# Reshaping a minibinder against FixJ

The target, from the Pelagibacterium two-component nitrogen fixation regulator FixJ: MTNDFLIHIVDDEEPVRQSLAFLLAASGWRSRKYASATEFLATAEDLEDACLITDLKMSEMNGIDLLRRLRKNGHALPVIVVTGHGDIMAAVDAMKAGASDFIEKPFSEEVMLATLTRVCNAAQEENQARHQRQAAREKLESLSARETQVLEGIINGLPNKAIARNLGLSPRTVEVYRATIMTKMHAHSLAELVRMTVQGSDQYPTPDQSGHTEIK

The 89-residue starting minibinder: SEEARERRKLLREAAKAFREFLKKNEDKIKSLKDFRKLVKEFRKEYKKIHGDPKANDEANAILDFLEDNLAGMSDEKFLEFLEAYLQFV

Modelled complex:
């Protein structure tokens, strides 16, 4: 449910800013308004689970410059750029700079609300995936050095005997380590353990949709 | 939630009715003062049509929000707002 997203509105024309805020409020979206890109950069908070709607042409800093500043500063929030009629090159530039979409003036209520819904839903899914990756990483970091070595063997598909030989342990000791790893990772199957390890580690490529992995 | 979905639906219905009412009366709106008179008229008419307190609560909430955001606006800027708002048909 994306109605919890905060919509930031940057437009240097007060009547337009107010009309858009009213449109959003009437549809159940919360918003905050800013008269300039500079004001937004200086004062804005709550950029997680948020979306920015910015006019393209503004007197001090334009919408593409604002977008580039946000990306340079590490903000991934979706940005929708509102463009004037016939400004296709500006729309292309906005998309190349990392805008989530653009909307050409004049626009209908339906176009704005559909774009917001789509863009915010996609951002929510990406935020959730990022949180899952971070949780997996934190679990991996809780493992001891020896546990990590055993896990590497598991992921490379080595049987307990081979892991034991490689680490100078008995196979029984490797079994104890495997059980401990499963417990610390909250993994309920080998497949789950492998997925979490790949998800939380920088050392392994992300599996493609066909299920191919480079582990074995 | 189901309650939040119903509230959003009632809000959108009220906002649509209000926009249609403003379009019907566009010729009468030359100032923020004229607009406020029409908002008062709309609140009365909407209440007569809708016996549901929840529908009237949402209508009044969005109209209160709107009037708050227009407070202090010059007649010139208000008319610019009105033009922009009515294009969201």
């Amino acid at each position: 449910m994306t109605n919890d997203f905060l919509i930031h509105i940057v437009d240097d024309e007060e009547p337009v800013r107010q009309s858009l805020a009213f449109l959003l409020a009437a549809s159940g979206w919360r918003s905050r308004k800013y008269a300039s890109a500079t004001e937004f950069l200086a004062t804005a908070e709550d950029l997680e689970d948020a979306c920015l709607i910015t006019d393209l042409k503004m007197s001090e800093m334009n919408g593409i410059d604002l977008l580039r500043r946000l990306r340079k500063n590490g903000h991934a929030l979706p940005v929708i750029v509102v463009t004037g009629h016939g400004d296709i090159m500006a729309a292309v530039d906005a998309m190349k700079a990392g805008a989530s979409d653009f909307i050409e003036k004049p626009f209908s209520e339906e176009v704005m609300l559909a774009t917001l819904t789509r863009v915010c839903n996609a951002a929510q899914e990406e935020n959730q995936a990022r949180h899952q990756r971070q949780a997996a990483r934190e679990k991996l970091e809780s493992l001891s050095a020896r546990e990590t070595q055993v896990l590497e063997g598991i992921i490379n598909g080595l049987p307990n005997k081979a892991i034991a030989r490689n680490l100078g342990l008995s196979p029984r000791t490797v079994e104890v380590y495997r059980a401990t790893i499963m417990t610390k990772m909250h993994a309920h199957s080998l497949a789950e353990l492998v997925r979490m390890t790949v998800q939380g580690s920088d050392q392994y490529p992300t599996p493609d949709q066909s299920g191919h992995t480079e582990i074995k | 939630s189901e309650e939040a979905r119903e509230r959003r639906k009632l809000l959108r219905e009220a906002a649509k009715a209000f926009r249609e009412f403003l379009k019907k009366n566009e010729d009468k709106i030359k100032s923020l003062k004229d607009f406020r008179k029409l908002v008062k008229e709309f609140r009365k008419e909407y209440k007569k049509i809708h016996g549901d307190p929840k529908a009237n609560d949402e209508a009044n909430a969005i109209l209160d929000f709107l009037e708050d955001n227009l407070a202090g606006m010059s007649d010139e800027k208000f008319l610019e707002f009105l033009e922009a708002y009515l294009q969201f048909v």

The site centres on the target helix running from E14 to S27. Binder helix 3 covers target F22 and A25, helix 4 runs from target P15 toward F107, and helix 1 reaches target A26 and E109. All structures and outcomes here are computed, so experiments might show something different.

## 1. Position 81

Replacing F with W at binder position 81 pushes predicted binding downward. F81 rests against target P15, Q18 and S19. The larger indole may not fit there, but this candidate cannot be placed reliably, so its contacts are unknown.

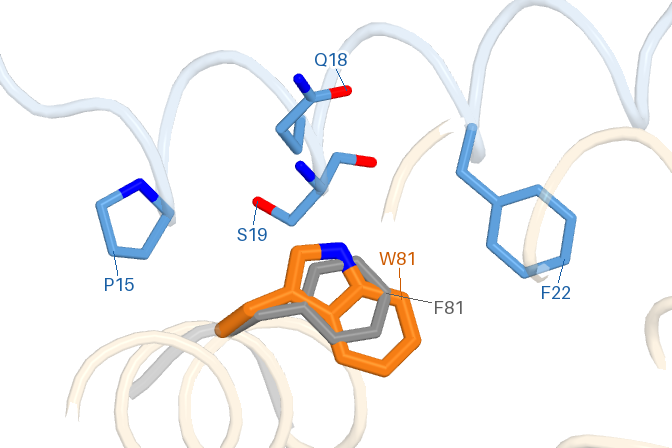
F to W at position 81, overlaid on the earlier pose, with the old side chain gray, the new orange, and target P15, Q18, S19 and F22 blue. Only one of the repeated predictions is pictured each time, with dashes for its possible hydrogen bonds; the text follows the consensus of the predictions, so the two can differ.

## 2. Positions 81 and 87

Grafting F to W at position 81 and Q to S at 87 onto the working design loosens its modelled grip. Binder Q87 only grazes target P106 and F107. The pose is again uncertain, with tryptophan the common suspect.

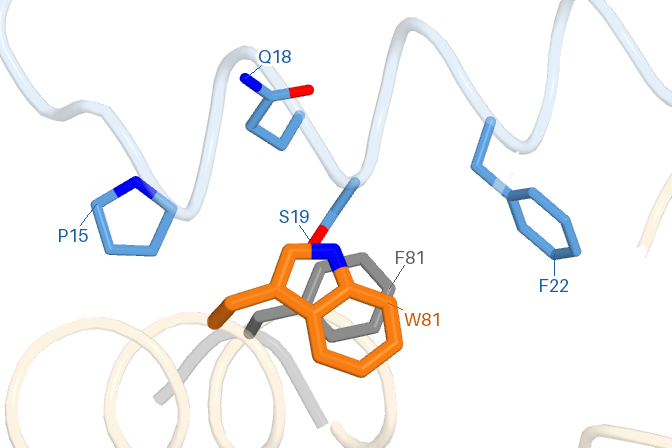
F to W at position 81, beside target P15, Q18, S19 and F22.

## 3. Positions 6, 80 and 88

The candidate with E to R at position 6, E to K at 80 and F to Y at 88 is predicted to perform far better, and becomes the working design. Y88 keeps the ring's contacts with target S19, L23 and F107, reaches L20 and E109, and hydrogen-bonds to S19 and, backbone to backbone, to E109. Binder residue 80 still touches target P15, while 6 makes no lasting contact. Tyrosine offers the most visible explanation, though the charge reversals may contribute.

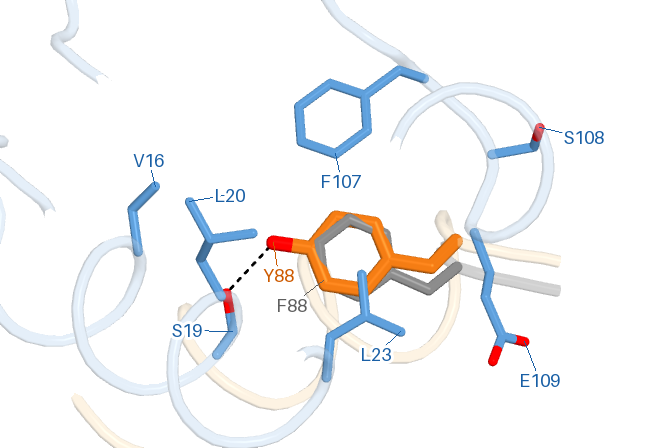
F to Y at position 88, among target S19, L20, L23, F107 and E109.

## 4. Position 62

Computed affinity following I to L at position 62 turns out higher, and leucine is kept. It retains target F22 and A26 but loses A25 in this model. The contacts don't explain the gain; leucine's greater preference for helices might.

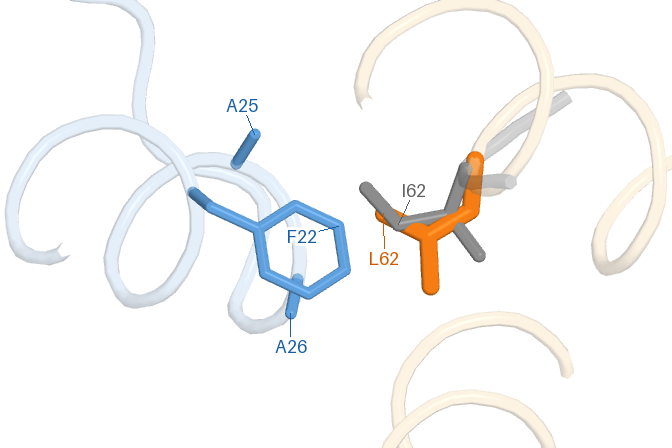
I to L at position 62, facing target F22, A25 and A26.

## 5. Positions 16 and 84

With K to R at position 16 and A to V at 84, predicted binding improves, and both carry forward. Valine settles against target S19, which alanine hardly reaches, and may fill a small gap. Binder F81 gains a backbone hydrogen bond to S19 as binder Y88 loses its bond to that serine. Position 16 stays off the interface, though its effect isn't tested separately.

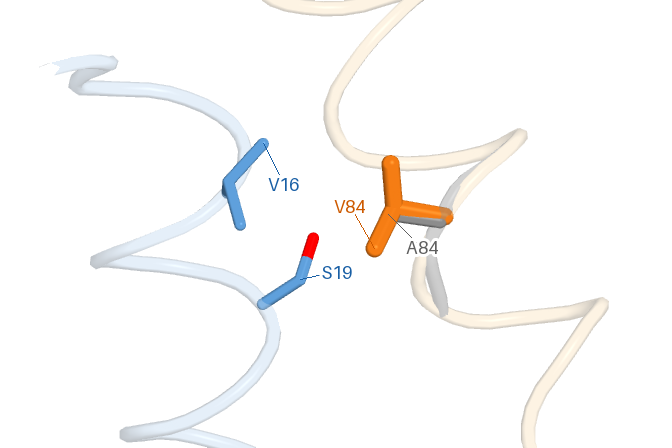
A to V at position 84, near target V16 and S19.

## 6. Position 77

Changing K to Y at position 77 pushes expected binding sharply downward. Tyrosine lies against target E14 and P15 but cannot reproduce lysine's salt bridge to E14, which suggests that the charge matters.

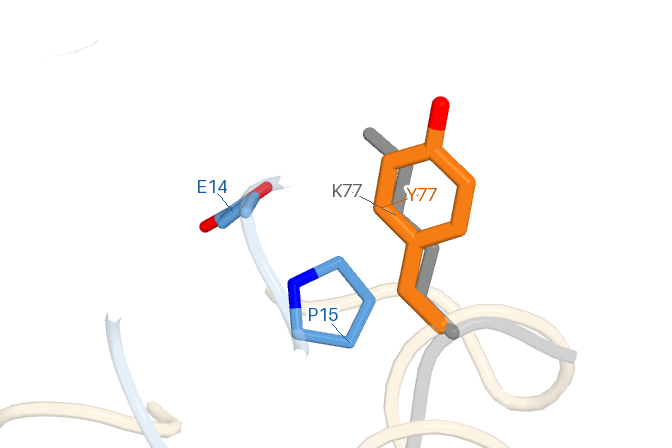
K to Y at position 77, beside target E14 and P15.

## 7. Positions 65, 66 and 88

Introducing F to L at position 65, L to E at 66 and Y to F at 88 greatly loosens the predicted grip. L65 gives up the ring's contacts with target A21, F22 and A25. E66 hydrogen-bonds to target Q18 but puts a charge against the nonpolar F22, and binder N69 loses its bond to target K33. F88 keeps tyrosine's contacts, so helix 3 is the likelier source of trouble.

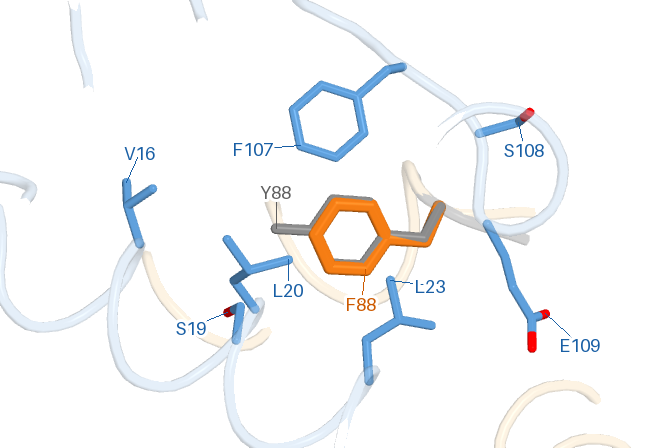
Y to F at position 88, among target S19, L20, L23, F107 and E109.

## 8. Positions 11, 15 and 77

The candidate with L to I at position 11, A to N at 15 and K to N at 77 is modelled as far worse than the working design. Both helix 1 positions still touch target A26. N77 trades the salt bridge with target E14 for a hydrogen bond, again hinting at charge, although a polar N15 may also cost something.

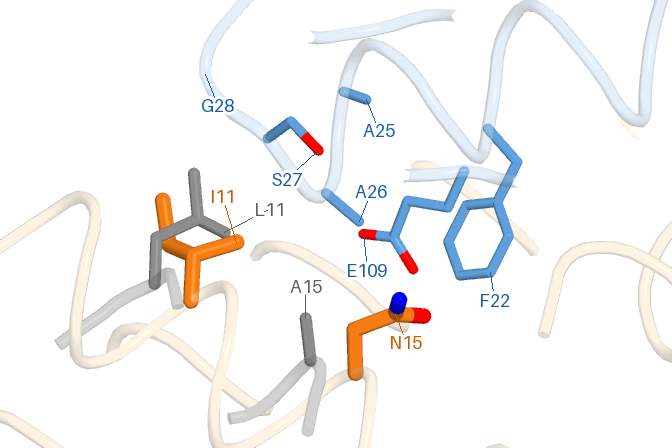
L to I at position 11 and A to N at 15, around target F22, A26 and S27.

## 9. Position 65

Predicted affinity after F to Y at position 65 is about the same, so phenylalanine stays. The ring loses target A21 but still covers F22 and A25, apparently tolerating the hydroxyl.

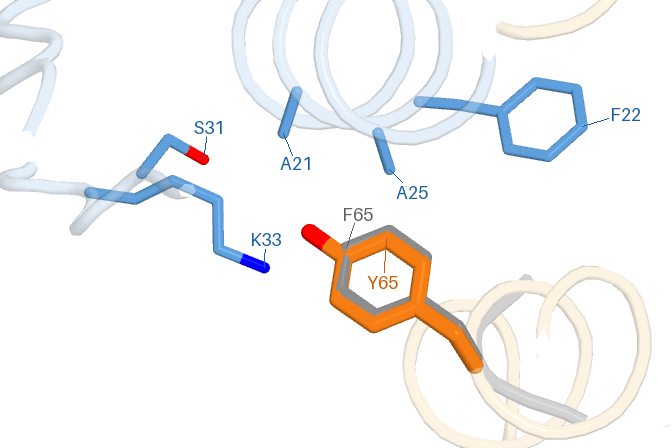
F to Y at position 65, near target A21, F22 and A25.

## 10. Positions 15 and 19

With A to F at position 15 and R to M at 19, computed binding deteriorates steeply. F15 extends beyond target A26 to F22 and E109, but methionine abandons the salt bridge to E109. Binder L11, F81 and Y85 also lose contacts, so crowding by the new ring may compound the missing charge.

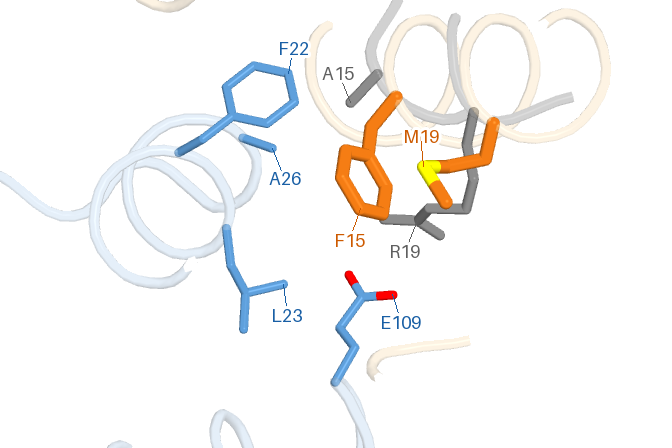
A to F at position 15 and R to M at 19, with target F22, L23, A26 and E109.

## 11. Position 89

Replacing V with D at position 89 moves predicted binding essentially nowhere, and is not kept. Valine has no stable target contact and aspartate merely brushes target S108, as one might expect of a peripheral chain end.

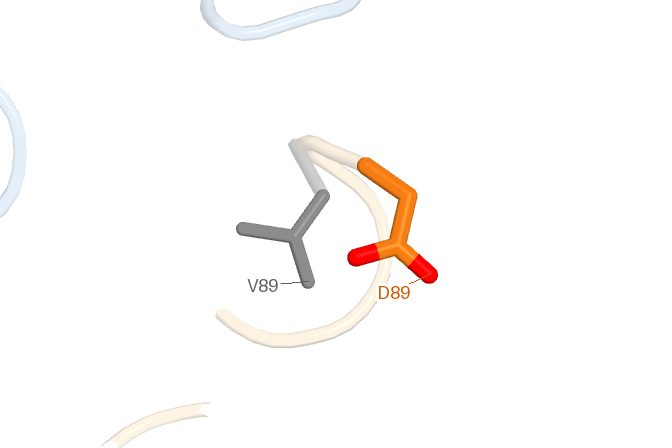
V to D at position 89, with no target residue near enough to draw.

## 12. Positions 11, 65 and 85

Grafting on L to S at position 11, F to L at 65 and Y to F at 85 leaves the modelled grip much looser. S11 still meets target A26, but L65 only skims target A25, and F85 keeps target F22 while losing L23. Helix 1 gains contacts around target S27 and sheds others. Thinner hydrophobic cover is a plausible cause.

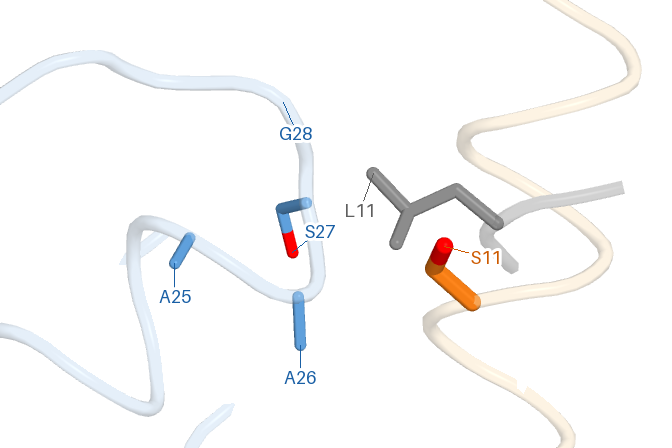
L to S at position 11, beside target A25, A26, S27 and G28.

## 13. Position 69

The candidate with N to Y at position 69 is predicted to perform far worse. Like asparagine, tyrosine touches target Q18 and hydrogen-bonds to K33. However, binder L62 loses target A25 and binder M73 loses target Q18, so the bulky ring may disturb the surrounding fit.

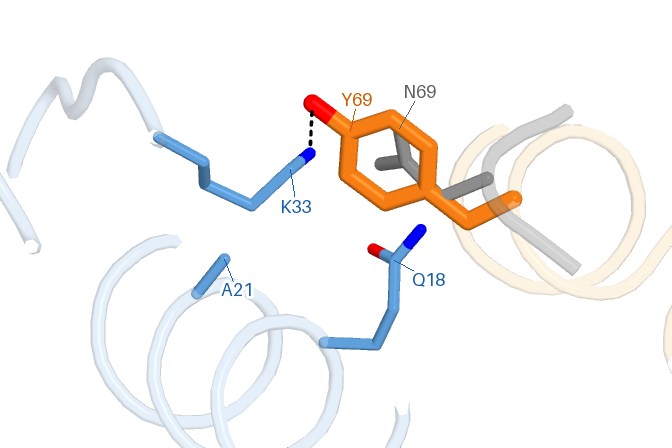
N to Y at position 69, among target Q18, A21 and K33.

## 14. Positions 27, 62 and 81

Computed affinity following D to G at position 27, L to I at 62 and F to W at 81 turns out far lower. W81 loses target F22 and the backbone hydrogen bond to S19. I62 keeps its contacts but reverses an earlier gain, and G27, off the interface, could weaken its helix. Any of them may contribute.

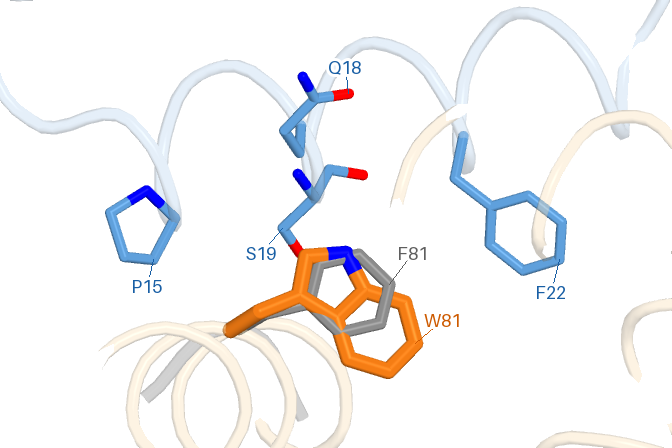
F to W at position 81, against target P15, Q18, S19 and F22.

## 15. Positions 77, 84 and 88

With K to E at position 77, V to Q at 84 and Y to L at 88, predicted binding deteriorates badly. E77 faces the like charge of target E14, Q84 shifts from target S19 to V16, and L88 loses target S19, L20 and the backbone bond to E109. A new salt bridge from binder K80 to target E13 apparently cannot compensate.

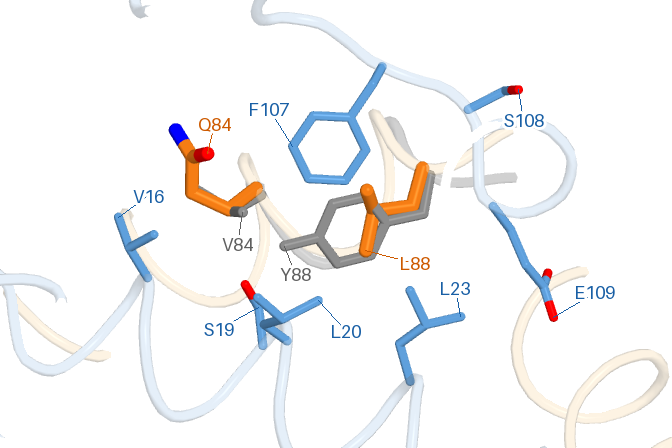
Y to L at position 88 and V to Q at 84, with target V16, S19, L20, L23, F107 and E109.

## 16. Position 69

Swapping N for L at position 69 leaves expected binding about level, so asparagine stays. Leucine gives up the hydrogen bond to target K33 but nestles among Q18, A21, F22 and K33, with a backbone hydrogen bond to Q18. It looks like an even trade.

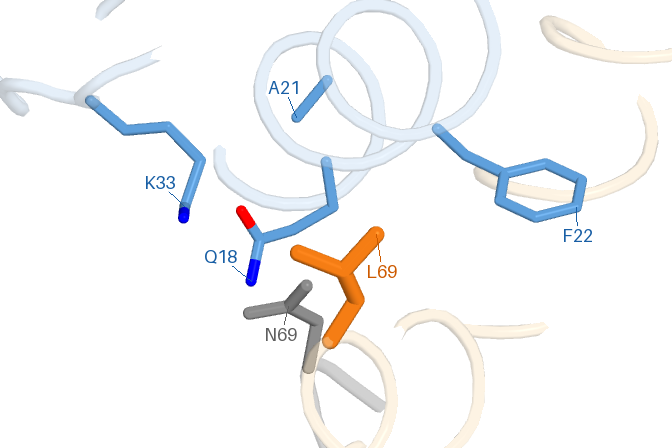
N to L at position 69, among target Q18, A21, F22 and K33.

## 17. Position 11

Introducing L to Y at position 11 greatly loosens the predicted grip. Tyrosine still touches target A26, while binder L62 loses target A25 and binder N69 exchanges packing against target Q18 for a backbone hydrogen bond. These modest shifts don't explain so large a drop.

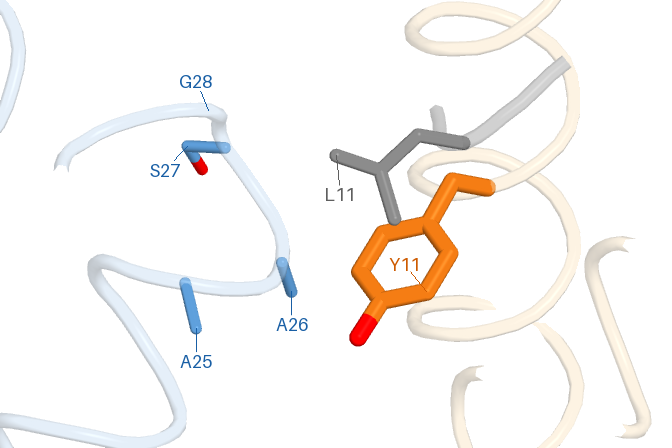
L to Y at position 11, beside target A25, A26, S27 and G28.

## What FixJ wants from a binder

The best design overall is candidate 5: SEEARRRRKLLREAARAFREFLKKNEDKIKSLKDFRKLVKEFRKEYKKIHGDPKANDEANALLDFLEDNLAGMSDEKFLKFLEVYLQYV

Predicted to bind far better than the start, it carries E to R at position 6, K to R at 16, I to L at 62, E to K at 80, A to V at 84 and F to Y at 88.

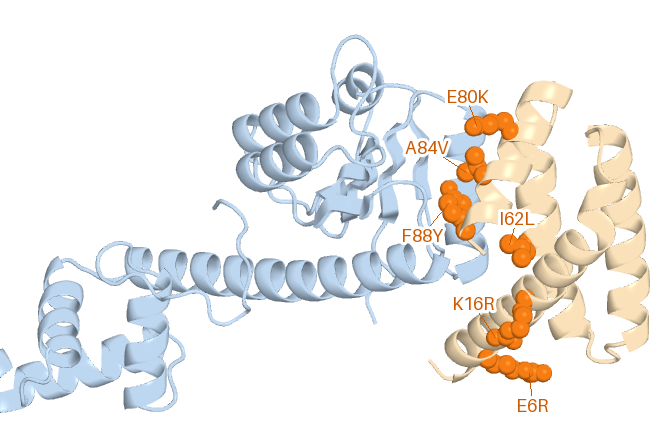
The final complex, with the target pale blue, the binder pale orange and side chains that differ from the start as orange spheres.

The predictions favor a closely fitted hydrophobic surface around target F22, supplied by binder L62, F65, L66, F81 and Y85. Leucine beats isoleucine at 62, and either phenylalanine or tyrosine serves at 65. They also appear to favor a compact nonpolar residue at 84 and an aromatic ring at 88 reaching target L20, L23 and F107, although neither position is changed alone. Positive charges flank this core, with binder K77 paired to target E14 and, on less direct evidence, binder R19 to target E109. Position 69 accepts asparagine or leucine, and 89 valine or aspartate.

The models argue against removing those charges, against tryptophan at 81 and against tyrosine at 11 or 69. Leucine at 65 and glutamate at 66 also look best avoided, though they appear only alongside other replacements.